User: The target is a bacterial 5'-nucleotidase, possibly just one domain of it: MKKILLTNDDGYHAKGIKALEQALEKMAEIYVVAPKHEKSACSQCITITAPLRAEKIKGKEGRHYRIDDGTPSDCVYLAINELFKHVSFDLVISGINLGSNMGEDTIYSGTVAGAIEGTIQGVPSIAISQILSNKIKHSLKF
The starting nanobody, numbered sequentially along its chain, is: QVQLQESGGGLVQPGGSLRLSCAASGTTYNSLVMGWYRQAPGKERELVASIIADVFPLYAESVEGRFTISRDNVKNTLYLQMNSLKPEDTAMYYCRDGLSGSWGQGTQVTVSS

Modelled complex:
Amino acid sequence: MKKILLTNDDGYHAKGIKALEQALEKMAEIYVVAPKHEKSACSQCITITAPLRAEKIKGKEGRHYRIDDGTPSDCVYLAINELFKHVSFDLVISGINLGSNMGEDTIYSGTVAGAIEGTIQGVPSIAISQILSNKIKHSLKF
Amino acid sequence: QVQLQESGGGLVQPGGSLRLSCAASGTTYNSLVMGWYRQAPGKERELVASIIADVFPLYAESVEGRFTISRDNVKNTLYLQMNSLKPEDTAMYYCRDGLSGSWGQGTQVTVSS
């Protein structure tokens, strides 16, 4: 069975990644590593870098993690090299990002950055976004 | 509501080819994941091939290298090119939209001498 890693820029609880997981769960073994996105506002505003924290999500057979203060790129890197280093992923999907912008800024969006990291790690990768105003999906293969 | 209509089935000799089509109407752009399934008499329906975001195909091991899934976004039509057909490929073939869970009515493929 194919093994697919999901991440996003909108956070682990976002509707887009949940919909994507549901659509794929009957055809592949799904792994999810995604940013928390709801962080405790730390007004101390410690400017020093903190270690990334990975929280294993209960009831997901150990296949889901939520990453404190992590980017989509961090999530993909940690999934492939630390959390699931014994898994050979067949595909990385970053998305679905809702209300994304288009144009030359695409390479720097967090959604695209997740797919680019998957490609750097040697895994075929896709970034997916949906423009909410006209409900058009955009996908980029890397 | 997504409505799916398969076509292109028929009788073919072993080693032959067929191309199945699945026309989608009433489609939202939720056609993110589409696939072909098949069901032989007395067996459970099984995944044959799927395509993700119109760019990444997945295949069952039994058909990899022989079947090709593709989609024409202008015509809103999903295809399955079936080459090197074997008697074991005999089944009713169904198109499915993964997000809505909608199924077509099926098209029969029979591979026989």

Advisor: Every structure here is computed, and all statements about binding are inferred from those models, with nothing measured.

User: What does Ser50 to Leu do in the nanobody's CDR2?

Advisor: Predicted affinity is higher, and this mutant becomes the parent. Serine touches the target's Met27, while the larger, nonpolar leucine also reaches its helical Leu24. The pose shifts too: nanobody Ala53 meets target Ile126, Val55 and Phe56 leave it, and Val33 leaves target Met27. The benefit may therefore involve that rearrangement as well as the leucine itself.

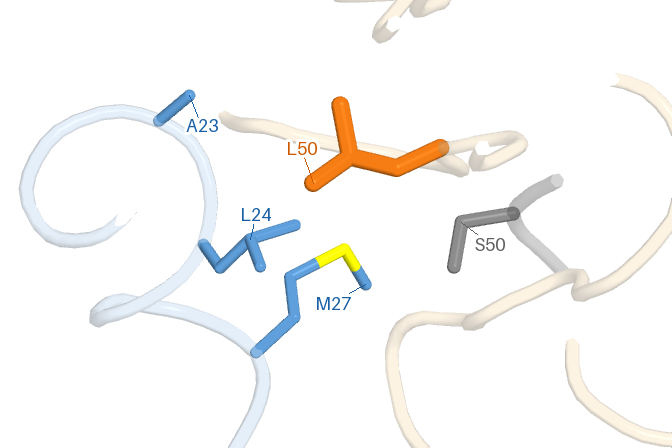
Ser50 to Leu beside target Ala23, Leu24 and Met27, with the old side chain gray, the new one orange and target residues blue. Here and below, any dashes link polar atoms that lie close in one sampled model; the text follows the consensus of the predictions, so the two can differ.

User: And Gly98 to Leu, in CDR3?

Advisor: That gives a large predicted gain and is carried forward. Glycine only grazes the target's helical Ala23, whereas leucine rests against it. A longer side chain probably covers surface that glycine leaves exposed.

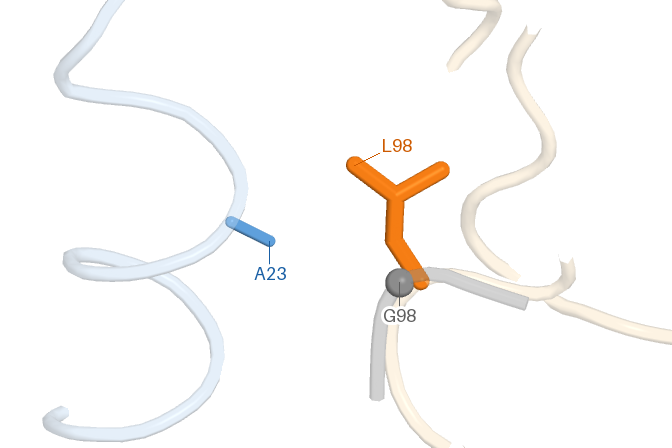
Gly98 to Leu, shown with target Ala23.

User: How does Tyr59 to Leu fare in CDR2?

Advisor: It ranks about level with the parent, so tyrosine stays. Either side chain merely brushes the target's Met27, suggesting that this position contributes little.

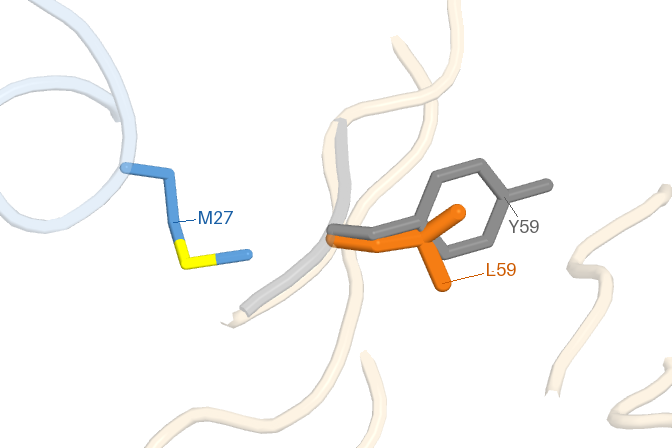
Tyr59 to Leu near target Met27.

User: What about Leu99 to Tyr, in CDR3?

Advisor: Predicted affinity is much lower, and leucine is retained. In the parent it lies against the target's Ala19 and Ile96. Tyrosine gives these up to contact and hydrogen-bond with target Gln130, while nanobody Leu58 picks up target Ile4. The new polar contact apparently cannot make up for the lost nonpolar packing.

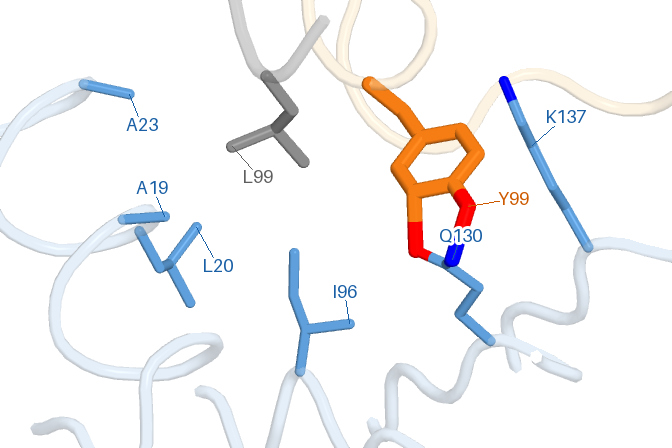
Leu99 to Tyr among target residues including Ala19, Ile96 and Gln130.

User: Does Leu50 to Ile make a difference?

Advisor: The prediction is essentially unchanged, and the parent stands. Isoleucine keeps the target's Met27 but misses Leu24, and nanobody Leu32 loses target Lys137. Neither contact seems essential here.

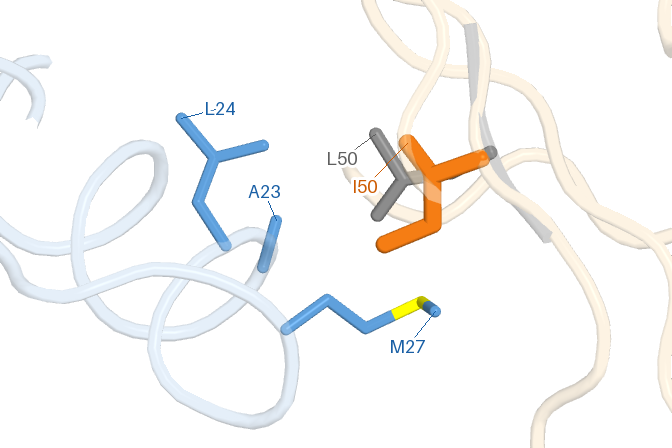
Leu50 to Ile beside target Ala23, Leu24 and Met27.

User: What happens with Ala53 to Ser and Leu58 to Trp together, both in CDR2?

Advisor: The calculation strongly disfavors the pair, so neither is kept. In the parent, Ala53 touches the target's Ile126, and Leu58 sits against its Lys2 and Met27. The mutant has no reliably modelled binding position. A hydroxyl beside a nonpolar residue or an oversized ring could be responsible, but the two cannot be separated.

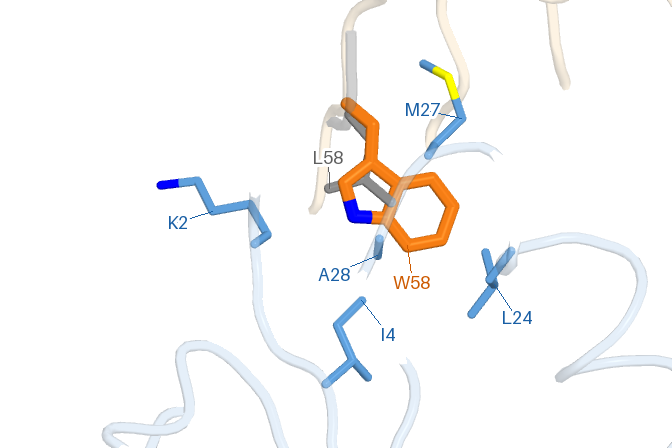
Leu58 to Trp, laid onto the parent's pose, with target Lys2, Ile4 and Met27.

User: And Leu58 to Phe alone?

Advisor: It is predicted to weaken binding sharply, and leucine stays. The model again cannot place the nanobody with confidence, so there are no trustworthy new contacts. The space by the target's Lys2 and Met27 may suit an aliphatic side chain better than a rigid ring.

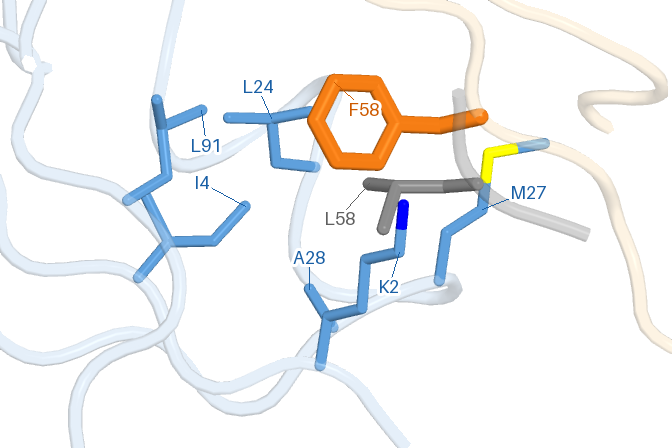
Leu58 to Phe amid target residues including Lys2, Leu24 and Met27.

User: How does Leu98 to Ile compare?

Advisor: It ranks worse and is dropped. Both residues contact the target's Ala23, and nanobody Leu58 even adds target Ala28, so the contacts do not explain the loss. Isoleucine branches closer to the backbone, which might fit this part of CDR3 less well.

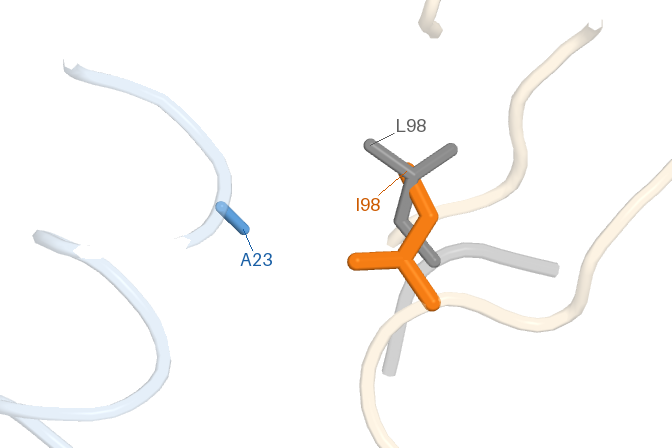
Leu98 to Ile next to target Ala23.

User: What about Tyr29 to Thr in CDR1, combined with Leu98 to Lys?

Advisor: Predicted affinity hardly moves, so the parent is unchanged. Tyrosine hydrogen-bonds to the target's Lys137, while threonine makes no lasting contact. Lysine at 98 still lies on target Ala23, plausibly using its hydrocarbon stem much as leucine does. Both mutations may be tolerated, or their effects may cancel.

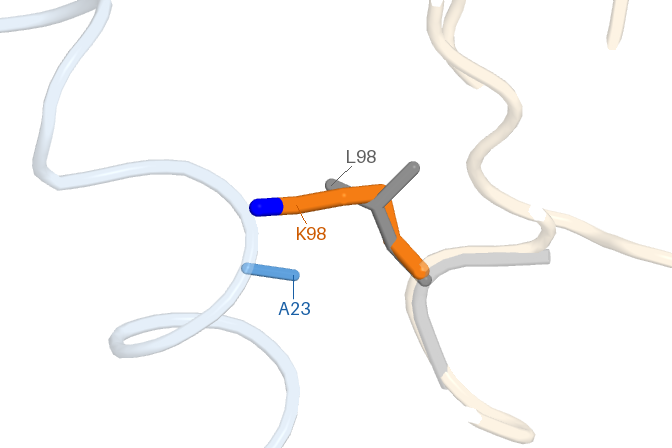
Leu98 to Lys alongside target Ala23.

User: What comes of Leu32 to Ile in CDR1, with Leu99 to Ile?

Advisor: Together they are predicted to strengthen binding, making this mutant the parent. Ile32 keeps leucine's partners on the target, Ile96, Ile128 and Lys137. Ile99 holds target Ile96 but lets go of Ala19, and nanobody Val33 gains target Leu24. A subtly better nonpolar fit is plausible, though neither mutation can be credited individually.

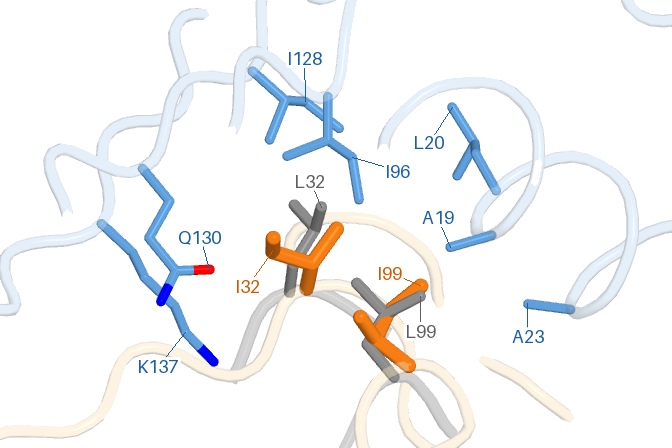
Leu32 to Ile and Leu99 to Ile, with target residues including Ala19, Ile96, Ile128 and Lys137.

User: What if we go from Leu50 to Ser, the starting residue?

Advisor: There is no clear predicted change, and leucine remains. Serine loses the target's Leu24 and only skims Met27. Leucine's earlier advantage thus seems to depend on context, perhaps because the mutations adopted since now support the interface without it.

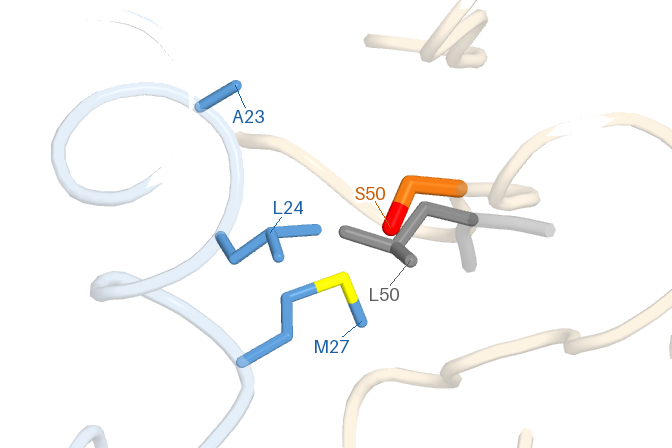
Leu50 to Ser near target Ala23, Leu24 and Met27.

User: And Phe56 to Tyr with Leu58 to Ile, in CDR2?

Advisor: This mutant ranks alongside the parent and does not replace it. Tyrosine meets the target's Leu91 as phenylalanine does, and isoleucine preserves the contacts with target Lys2 and Met27. Keeping a ring at 56 and a similarly sized aliphatic residue at 58 appears to be enough.

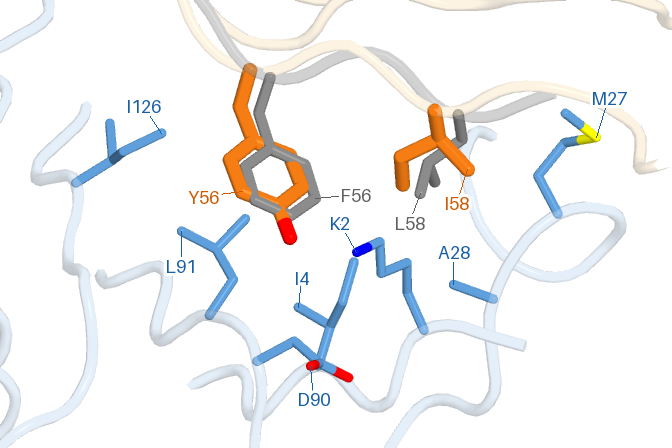
Phe56 to Tyr and Leu58 to Ile, with target residues including Lys2, Met27 and Leu91.

User: What does Asn30 to Asp do in CDR1?

Advisor: The calculation is indifferent, so asparagine stays. It only just reaches the target's Lys137, and aspartate has no persistent partner. Despite the opposite charges, no steady salt bridge appears.

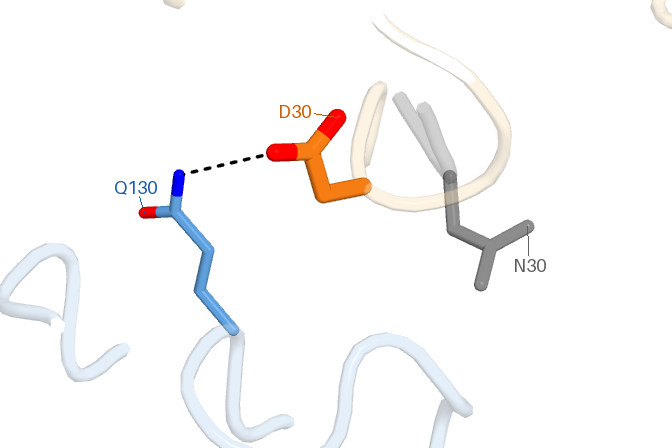
Asn30 to Asp near target Gln130, with the parent laid onto the mutant's pose.

User: How does Leu58 to Phe behave in the current parent?

Advisor: It brings a large predicted loss and is discarded. This time the ring is placed, keeping the target's Lys2 and Met27 and adding its Ile4, Leu24 and Leu91. Nanobody Leu50 trades target Met27 for Ala23, and Phe56 gains target Ile126. Meanwhile, nanobody Ile32 loses target Ile96, and Val33 loses target Leu24. The ring seems to make its own contacts at the expense of packing elsewhere.

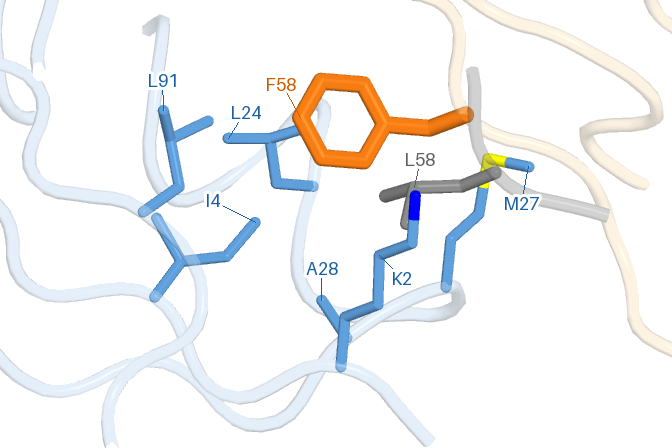
Leu58 to Phe with target Lys2, Ile4, Leu24, Met27 and Leu91.

User: What about Ser31 to Ile in CDR1, plus Leu50 to Phe?

Advisor: The pair ranks far worse and is not adopted. Ser31 grazes the target's Lys137, while isoleucine finds no stable contact. Phe50 keeps target Leu24 but swaps Met27 for Ala23, and the pose moves. Nanobody Ile52, Phe56 and Leu58 gain target Ile126, Asp90 and Ile4, respectively, while Ile32, Val33 and Ile52 lose target Ile96, Leu24 and Ile93. Crowding by the ring is a reasonable guess, but Ile31 may contribute.

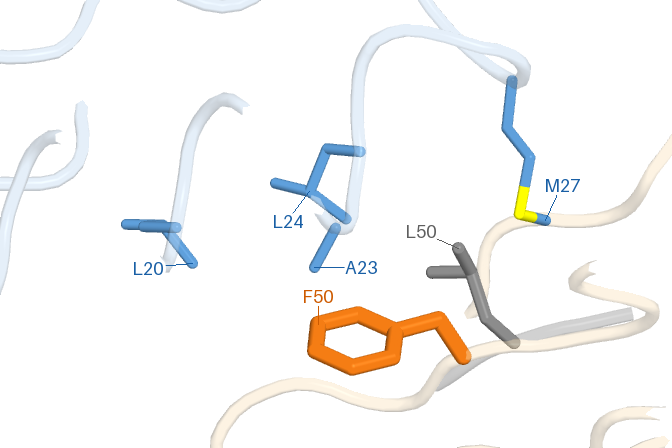
Leu50 to Phe beside target Leu20, Ala23, Leu24 and Met27.

User: And Phe56 to Gly with Leu58 to Lys?

Advisor: Predicted affinity falls steeply, leaving the parent in place. No dependable pose emerges. Glycine removes the ring that covers the target's Leu91, and lysine replaces the leucine on target Lys2 and Met27, possibly bringing like charges together. Either mutation could account for the loss.

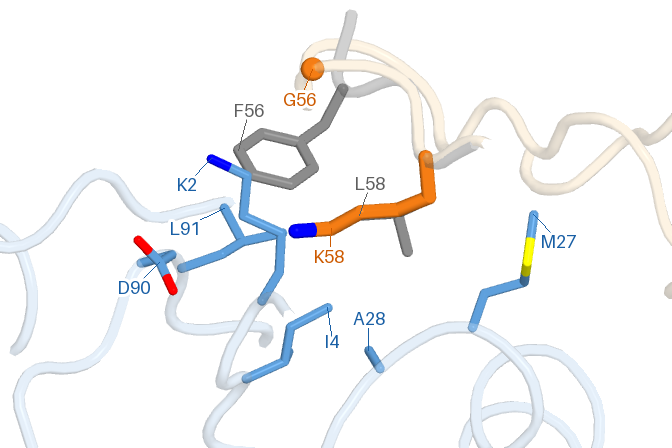
Phe56 to Gly and Leu58 to Lys, laid onto the parent's pose, with target Lys2, Met27 and Leu91.

User: Which design is best overall, and what does this target want from a binder?

Advisor: The best carries Leu32 to Ile, Ser50 to Leu, Gly98 to Leu and Leu99 to Ile. It ranks far better than the start, with a confidently modelled interface.

Its sequence is: QVQLQESGGGLVQPGGSLRLSCAASGTTYNSIVMGWYRQAPGKERELVALIIADVFPLYAESVEGRFTISRDNVKNTLYLQMNSLKPEDTAMYYCRDLISGSWGQGTQVTVSS

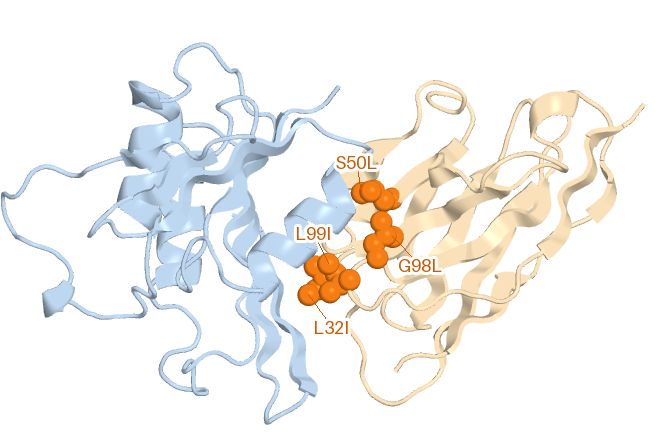
The final complex, with the target pale blue, the nanobody pale orange and side chains that differ from the start as orange spheres.

The predictions favor a largely nonpolar surface with carefully sized side chains. Nanobody Val33, Leu47, Leu50, Ile52 and Leu98 cover the target's Ala23, Leu24 and Met27. Nanobody Ile32 and Ile99 meet target Ile96, with Ile32 also reaching Ile128 and Lys137. In CDR2, Ile52, Ala53, Val55, Phe56 and Leu58 extend the interface to target Ile93, Ile126, Lys141, Leu91 and Lys2, respectively.

At nanobody position 98, the calculation prefers leucine to glycine or isoleucine, and accepts lysine in the one combination tried. It favors isoleucines at 32 and 99 as a pair, and tolerates Tyr56 with Ile58. Position 50 accepts leucine, isoleucine or, in the later parent, serine, while the mutations at 30 and 59 make little difference.

The predictions argue against aromatic rings at 58 and 99, and probably at 50, and against combining Gly56 with Lys58. An extra contact or hydrogen bond is no assurance of higher predicted affinity when the surrounding nonpolar packing is lost.